A phenylalanine on a helix near the target's C terminus stood out at this site, in a nonpolar patch bordered by lysines and an arginine. The target was ribosomal RNA small subunit methyltransferase G from a Clostridiales bacterium, and the starting design was a 72-residue minibinder.

Target sequence: MNKDELNSALEVAFYENQIADLLTKRAREHLFLLADLLQQESGKYNLTAIKDTPGIIYKHFVDSLLVAEHVPGDSFLIDIGCGAGFPSLPLAIVRPDLNVTALDSVKKKISFVEKCISRLELTNVRCVCARAEKAARTVLRDSFDAVISRALAPLPVLAELSVPFVRPSGIFLAMKGPEGSSELNETRAFPKLGADIPRILTYNLRIDTQLIPRTLIITEKLGKTPDNFPRNFAQIIKKPLL

Starting binder: MLDRFERRLEREFKKHGLKPSEAREKIKEAKEIFEKYESGDYDAKDIAYSYLADYLEELGDDDLYDLKDEFR

Predicted structure:
Amino acid sequence: MNKDELNSALEVAFYENQIADLLTKRAREHLFLLADLLQQESGKYNLTAIKDTPGIIYKHFVDSLLVAEHVPGDSFLIDIGCGAGFPSLPLAIVRPDLNVTALDSVKKKISFVEKCISRLELTNVRCVCARAEKAARTVLRDSFDAVISRALAPLPVLAELSVPFVRPSGIFLAMKGPEGSSELNETRAFPKLGADIPRILTYNLRIDTQLIPRTLIITEKLGKTPDNFPRNFAQIIKKPLL
Amino acid sequence: MLDRFERRLEREFKKHGLKPSEAREKIKEAKEIFEKYESGDYDAKDIAYSYLADYLEELGDDDLYDLKDEFR
């Protein structure tokens, strides 16, 4: 990819989504290299369905960063189900104050994220290759100021896999599509997990003239998650907390 | 759409000493999970695959995660 063409595309995308302030000189350099790595490595690993330059810029970079302002300053942040590093890597790039843990159970995806960390020389992000329900029963439990996820799973499943990582008074941030509101109305999992009833923010990912509706579900951890959660993965999937 | 995937899984289960009936039962469970979530805004293939991968990891076979990369 031509560096000038990418820089121009990043500027347009960030401006039209009102996040131009996040596109520092350093962020441009890192995002260019990340885009290049995604394109080179996607042919090898089937890391993500999004492989073209506009998809990378909008659906990986901009989409990850539309929620950056909602992550508290200086947070220890864990990304549950980070995949190829989203939202982990864009957040770590534009928010150097964050200490990001990128968690995913897929070794090939974590290896790619580790490659990105090394090649970009990022010092504020690390990886954990583990199942979320197992990692939540380690020292990682109740350890994070913020927990975020863009994973494509039902909200009560995502909540049970994610909320146990949140320390008391910390927050959980679920990145959802337009169905996030109806999912939230049907979900009673959060009080069972020690969290408050969530609030919801709606916003759009702007791609040229198109508006793609997005939802951010935010909740505060009021107390510790009861010791019986998270359940094993089969229980979570077959009988989600409703 | 799971046919190629199913044949690959049956071969991997056999490598780990599972009876064909046990393999078919786990594959059936994964299909039911996929069908449960395929109509929503979810990655139903990933959810069903993660269920199988969790079970197979308990049997000590981390190599089976490569099957997800072959699923199309």
């Amino acid at each position: 990819m031509n560096k000038d063409e990418l820089n121009s595309a990043l500027e347009v995308a960030f401006y039209e989504n009102q996040i131009a302030d996040l596109l520092t000189k350093r962020a441009r350099e890192h995002l260019f290299l990340l885009a290049d790595l995604l394109q080179q490595e996607s042919g090898k690993y089937n890391l993500t369905a999004i492989k073209d330059t506009p998809g990378i810029i909008y659906k990986h970079f901009v989409d990850s960063l539309l929620v950056a302002e909602h992550v508290p300053g200086d947070s220890f942040l864990i990304d549950i189900g980070c995949g190829a590093g989203f939202p982990s890597l864009p957040l770590a790039i534009v928010r150097p104050d964050l200490n990001v843990t990128a968690l995913d159970s897929v070794k090939k995806k974590i290896s790619f994220v580790e490659k990105c960390i090394s090649r970009l020389e990022l010092t504020n992000v690390r990886c954990v290759c583990a199942r979320a329900e197992k990692a939540a029963r380690t020292v990682l439990r109740d350890s994070f100021d913020a927990v975020i996820s863009r994973a494509l799973a039902p909200l009560p499943v995502l909540a049970e896999l994610s909320v146990p990582f949140v320390r008391p008074s910390g927050i959980f941030l679920a990145m959802k599509g337009p169905e996030g509101s109806s999912e939230l109305n049907e979900t009673r999992a959060f009080p069972k997990l020690g969290a408050d009833i969530p609030r919801i923010l709606t916003y759009n990912l702007r791609i040229d003239t198109q508006l793609i509706p997005r939802t951010l579900i935010i909740t505060e951890k009021l107390g510790k998650t009861p010791d019986n959660f998270p359940r094993n993965f089969a229980q979570i999937i077959k009988k989600p907390l409703l | 759409m799971l046919d190629r995937f199913e044949r690959r899984l049956e071969r991997e289960f056999k490598k780990h000493g599972l009876k064909p009936s046990e393999a078919r039962e786990k594959i059936k469970e994964a299909k039911e999970i996929f069908e449960k979530y395929e109509s929503g805004d979810y990655d139903a293939k990933d959810i069903a695959y993660s269920y199988l991968a969790d079970y197979l990891e308990e049997l000590g076979d981390d190599d089976l995660y490569d099957l997800k990369d072959e699923f199309r």

Every structure and binding outcome here was predicted in silico, and none was measured. Each mutant was made from the incumbent, the best binder up to that point.

## Mutant 1

Consider Y42I+Y51W. Binder loop residue Y42 lay against target L152, A153 and P154 and hydrogen-bonded to E183, while Y51, in helix 3, rested on target A234 and K238. Relative to the incumbent, predicted affinity was sharply lowered. No reliable pose emerged, which suggested that at least one tyrosine was important to the fit.

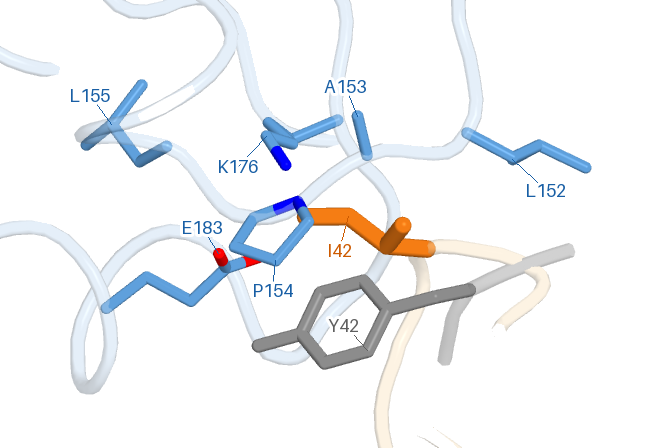
Y42I overlaid on the earlier pose near target L152, P154 and E183, with the old side chain gray, the new one orange and target residues blue. Throughout, dashed lines are the polar contacts of just the one model drawn; the description keeps to bonds found in a majority of the models.

## Mutant 2

Y51D put a short acid in place of the ring on target A234 and K238. With the incumbent as the baseline, it greatly lowered predicted affinity. The binder could not be placed with confidence. A carboxylate was probably a poor substitute for aromatic packing, even beside a lysine.

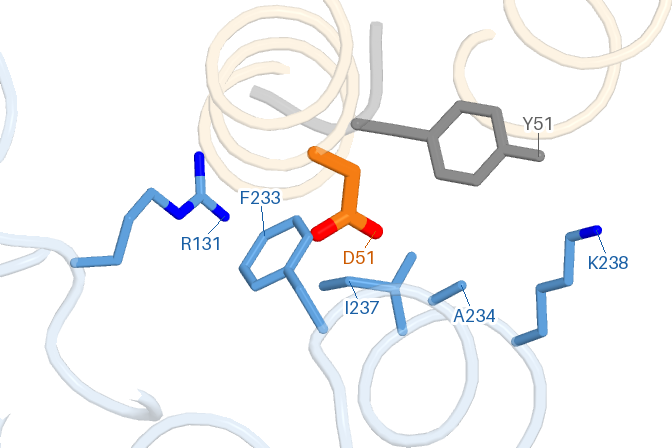
Y51D overlaid on the earlier pose near target F233, A234, I237 and K238.

## Mutant 3

D54S changed a helix 3 aspartate that touched target F233, formed a salt bridge with R131 and sat near the like charge of E133. Its effect on predicted binding was positive, and the mutant became the incumbent. S54 still touched F233, and binder E57 gained contact with target K134. Relief of repulsion may have outweighed the lost salt bridge.

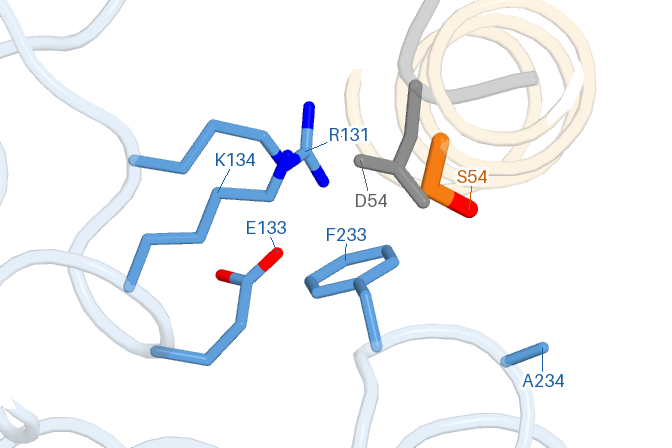
D54S with target R131, E133, K134 and F233.

## Mutant 4

A53W+D69W replaced a helix 3 alanine that grazed target R131 and a helix 4 aspartate paired with target K108. The model estimated that the pair diminished binding. W53 still only grazed R131, and W69 leaned on target K107. Binder Y51 lost a hydrogen bond to target K238, and binder E57 left target K134. The added bulk apparently did not repay these losses.

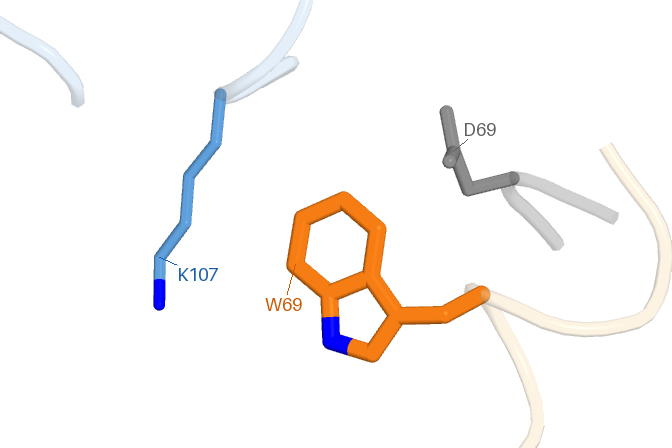
D69W beside target K107, with the old binder overlaid on the new pose.

## Mutant 5

Binder loop residue D41 skimmed target L152 and G177, Y42 covered target L152 to P154 and bonded to E183, and S54 touched target F233. For D41N+Y42L+S54A, the prediction was a probable large impairment. No dependable pose resulted. Loss of the Y42 ring, shared with mutant 1, was a plausible cause but was not isolated.

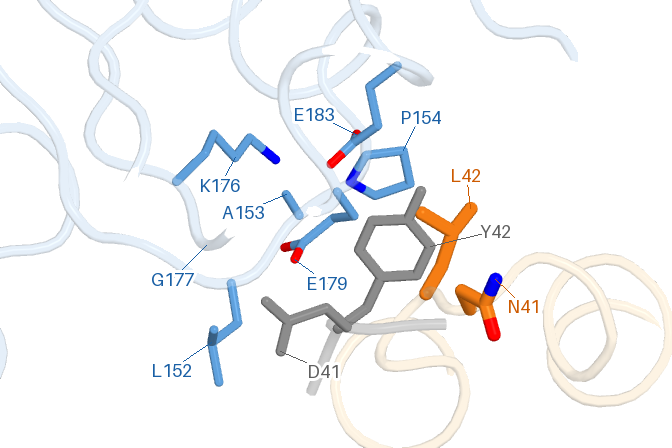
Y42L and D41N with target L152, P154, G177 and E183.

## Mutant 6

Consider R72T, at the binder's last residue, which only brushed target N46 and V106. Predicted affinity was neither clearly raised nor lowered, and the incumbent stayed. T72 barely reached V106. Elsewhere, gains such as a salt bridge from binder D66 to target K107 may have offset hydrogen bonds lost by binder Y37 and Y51.

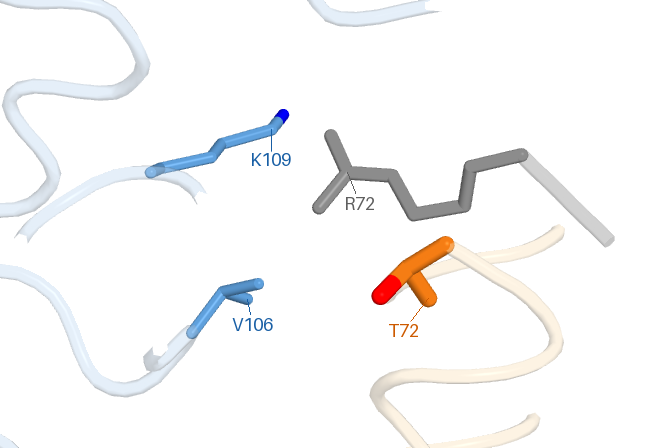
R72T with target V106 and K109.

## Mutant 7

D43G+S50A+Y65F altered a loop aspartate bonded backbone to backbone with target L152, a helix 3 serine on target F233, and a helix 4 tyrosine without a steady partner. Against the incumbent, it lowered predicted affinity. G43 scarcely met L152, A50 stayed on F233, and F65 remained unengaged. Glycine may have loosened the loop, although the mutations were not separated.

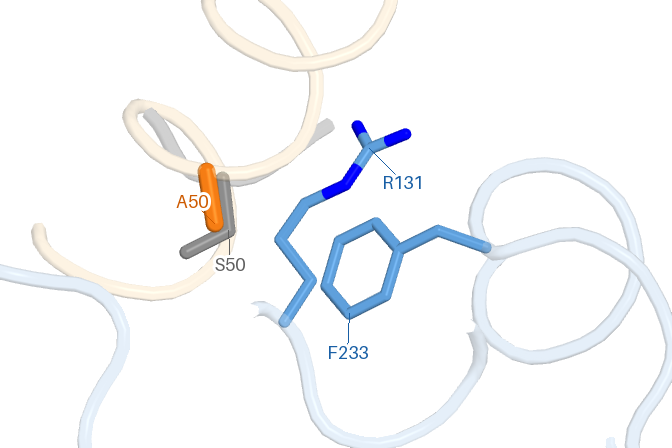
S50A with target R131 and F233.

## Mutant 8

D43E+E57Q+Y65L changed the aspartate on target L152, a loop glutamate salt-bridged to target R131 and K134, and the unengaged tyrosine. The effect on computed binding was negative. No trustworthy pose was available to explain it, though neutralizing E57 could have weakened attraction to those basic residues.

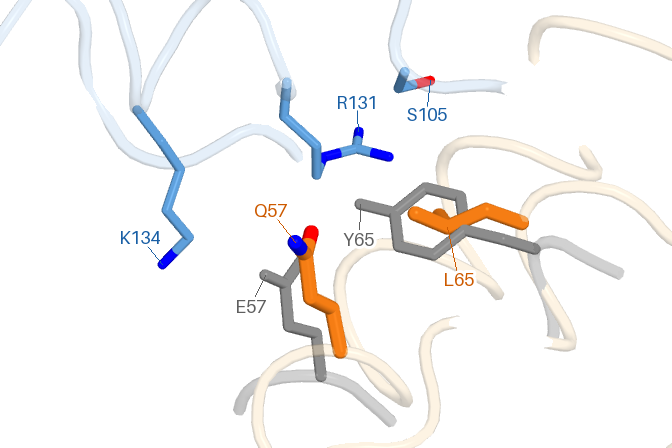
E57Q and Y65L with target S105, R131 and K134.

## Mutant 9

S50N+E57D enlarged the serine on target F233 and shortened the acid that bridged target R131 and K134. The model estimated that this boosted binding, and both mutations were carried forward. N50 stayed on F233, and D57 kept only the K134 bridge. Binder Y51 gained packing on target I237, although it and binder Y37 lost hydrogen bonds. Helix 3 may have seated better, but neither mutation could be credited alone.

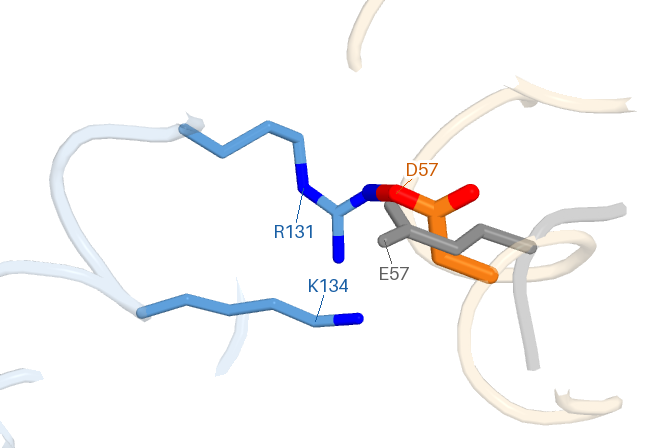
E57D with target R131 and K134.

## Mutant 10

Binder Y51 now lay across target A234, I237 and K238, while K68, in binder helix 4, had no lasting contact. Y51W+K68Y was computed to be a probable severe impairment. As in mutant 1, a design with W51 had no convincing pose, hinting that the larger ring did not fit, though K68Y may have contributed.

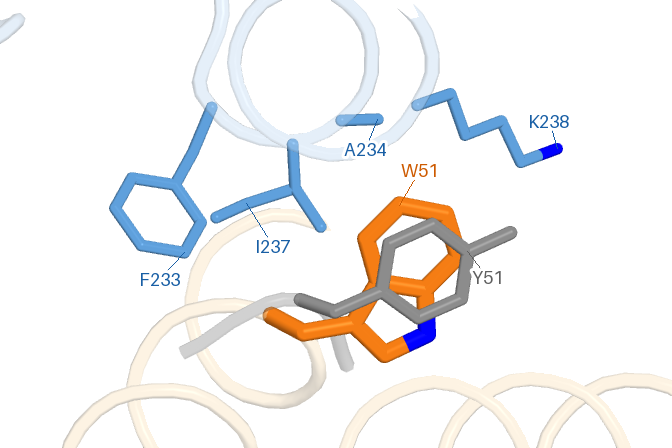
Y51W with target F233, A234, I237 and K238.

## Mutant 11

Consider I47L+A53M+Y55F, all in helix 3. I47 touched target I237, the A53 backbone hydrogen-bonded to target R131, and Y55 had no steady partner. Predicted affinity was raised, and this mutant became the incumbent.

L47 lay on target A153 and P154, F55 met target A234, and M53 only grazed R131. Binder I33, L59 and Y65 gained packing on target K238, K107 and K108, respectively, while binder E29 and D57 lost their salt bridges. Broader packing seemed to outweigh the lost charge pairs, though each mutation's share was unknown.

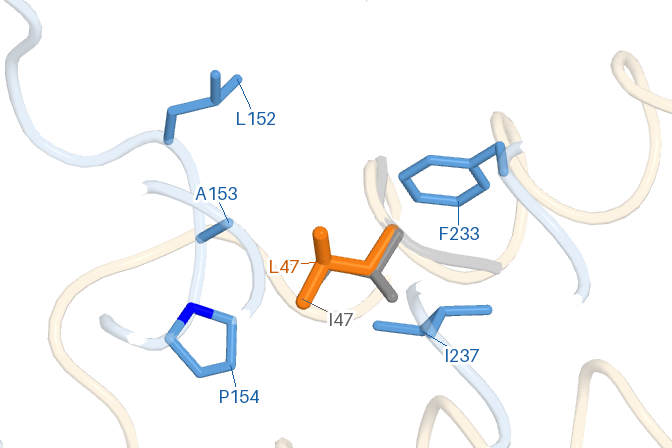
I47L with target A153, P154, F233 and I237.

## Mutant 12

D41G+Y49L removed an aspartate that now paired with target K176 and bonded to the G177 backbone, close to E183, along with an unengaged helix 3 tyrosine. Relative to the incumbent, it lowered modelled affinity. G41 merely brushed target L152, L49 made no steady contact, and binder L59 and D69 lost contacts. The aspartate's polar bonds were probably worth more than any repulsion from E183.

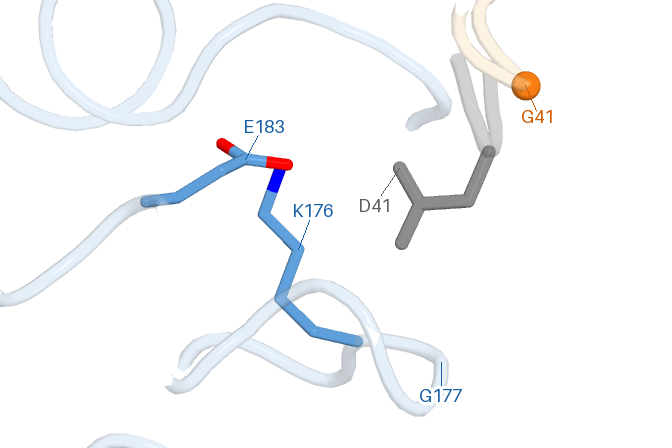
D41G with target K176, G177 and E183.

## Mutant 13

D41G+D69Q+R72Y changed that same partner of target K176 and G177, an aspartate hydrogen-bonded to target N46, and the free terminal arginine. The effect on predicted binding was strongly negative. The pose shifted, leaving G41 and Q69 with only glancing contacts. Y72 settled on target V106 and K109, but binder I33 left target K238 and binder L47 left target P154. The new terminal contacts apparently could not compensate.

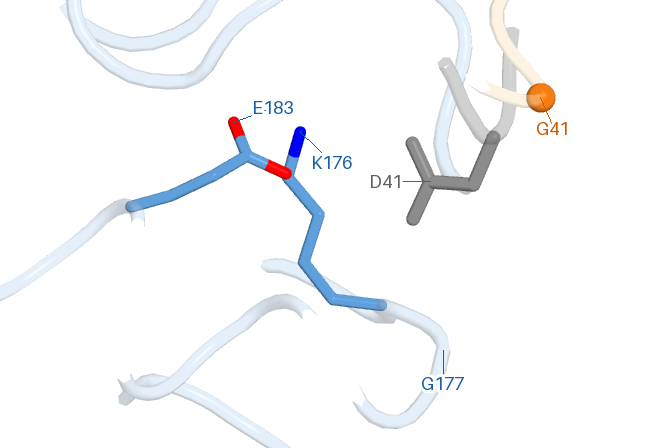
D41G near target K176, G177 and E183.

## Mutant 14

K68Y alone replaced a helix 4 lysine with no stable target contact. The model estimated that it diminished binding. Y68 was equally unengaged, yet binder I33, L47 and Y65 each lost some packing, while binder D46 paired with target K109. The effect appeared indirect, and local contacts did not explain it.

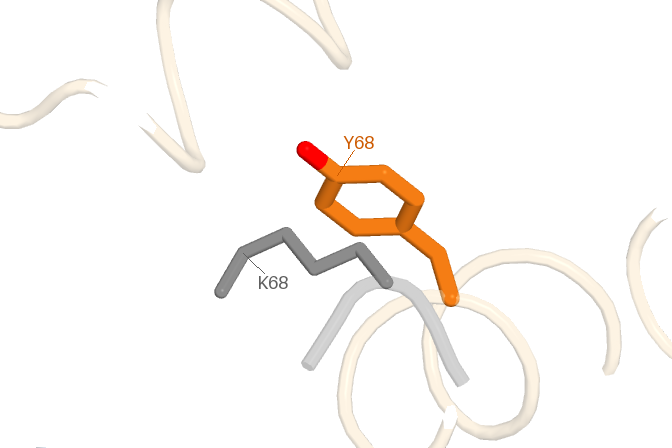
K68Y, with no target residue near enough to draw.

## Mutant 15

Binder L47 nestled against target A153 and P154. The prediction for L47W was a probable major impairment. No credible pose was found. Isoleucine and leucine had both been accommodated here, so tryptophan was likely too bulky for the space.

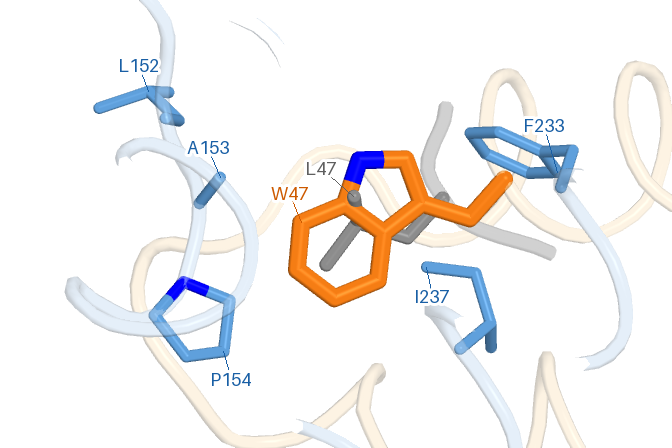
L47W with target A153, P154, F233 and I237.

## Mutant 16

Consider K68Y+R72Y, at two binder positions without steady target contacts. Predicted affinity fell below the incumbent's. Neither tyrosine engaged the target. Binder D46, Y49 and N50 found new partners, but binder I33, L47 and L59 lost packing. The resemblance to K68Y alone suggested a similar indirect disturbance.

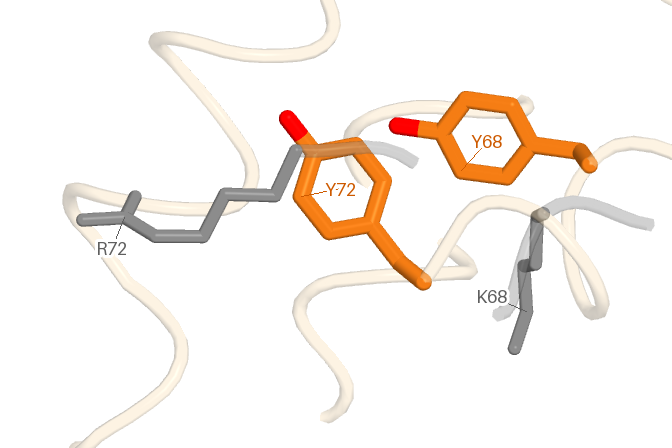
K68Y and R72Y, with no target residue within drawing range.

## Mutant 17

I33V+D62W+Y65Q spanned two helices. In helix 2, I33 touched target I237 and K238. In helix 4, D62 bonded to the target K108 backbone, and Y65 lay along target V106, K108 and K109, hydrogen-bonding to the last. With the incumbent as the baseline, the set greatly lowered predicted affinity. V33 kept only I237, W62 had no steady contact, and Q65 touched target V106 and K107. Binder L47 and F55 also lost packing, so the damage probably spread across the interface.

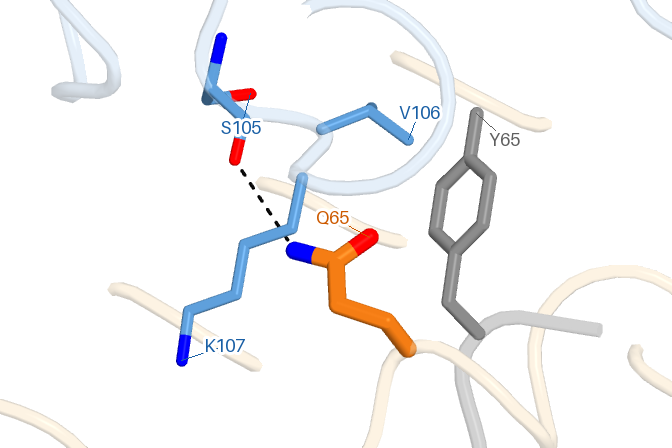
Y65Q with target S105, V106 and K107, the old binder overlaid on the new pose.

## Mutant 18

D62E+D69N lengthened the acid bonded to the target K108 backbone and neutralized the one bonded to target N46. The effect on predicted binding was negative. E62 touched target K107 and K108 without the hydrogen bond, N69 hardly reached N46, and binder I33, L59 and Y65 lost packing. Even conservative changes seemed to upset these polar contacts, though either could have been responsible.

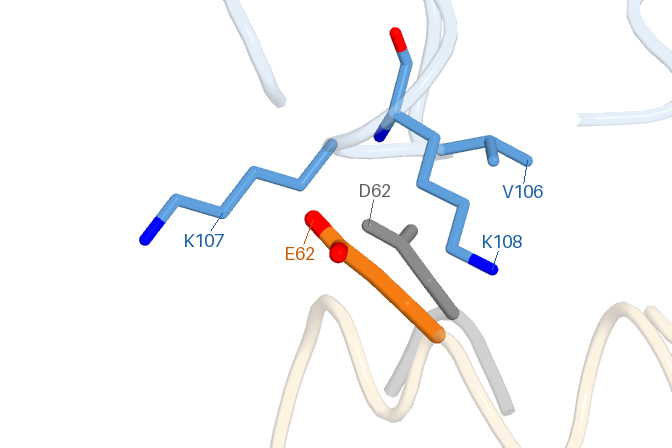
D62E with target V106, K107 and K108.

## The resulting design

The best design was mutant 11, which carried I47L+S50N+A53M+D54S+Y55F+E57D relative to the start. It was predicted to bind far better than the starting binder, with a confidently modelled interface.

Final binder: MLDRFERRLEREFKKHGLKPSEAREKIKEAKEIFEKYESGDYDAKDLAYNYLMSFLDELGDDDLYDLKDEFR

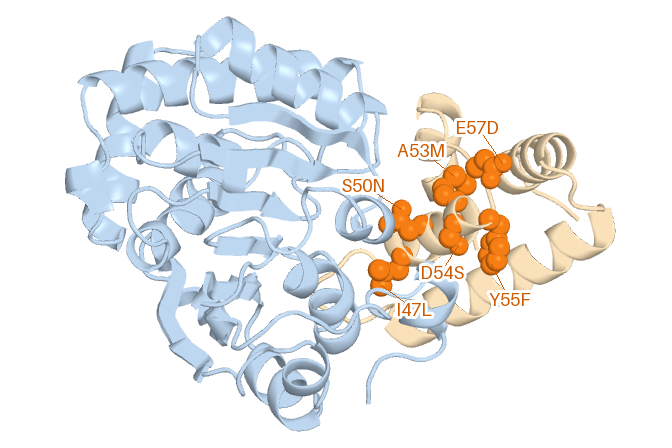
The final complex, with the target pale blue, the binder pale orange and side chains that differ from the start as orange spheres.

## What the predictions favored

The predictions favored a closely fitted nonpolar center over target L152 to P154 and the helix bearing F233, A234, I237 and K238. Binder I33, Y37, Y42, L47, Y51 and F55 supplied it, with tyrosine preferred at 42 and 51 and a medium aliphatic side chain at 47. Neutral polar residues suited binder positions 50 and 54, and D54S was the only gain traced to a single mutation.

Around that center, the favored binder had short acids: D41 for target K176 and G177, D62 and D66 for target K108, and D69 for target N46. Binder L59 and Y65 added packing along target S105 to K109.

The predictions disfavored tryptophan at binder position 47, aspartate at 51 and tyrosine at 68, even though 68 made no steady contact. Aspartate at 54, near target E133, did worse than serine. Combinations that put tryptophan at 51 or replaced D41, Y42, D43, D62, Y65 or D69 also fared poorly, although those mutations were never tested alone.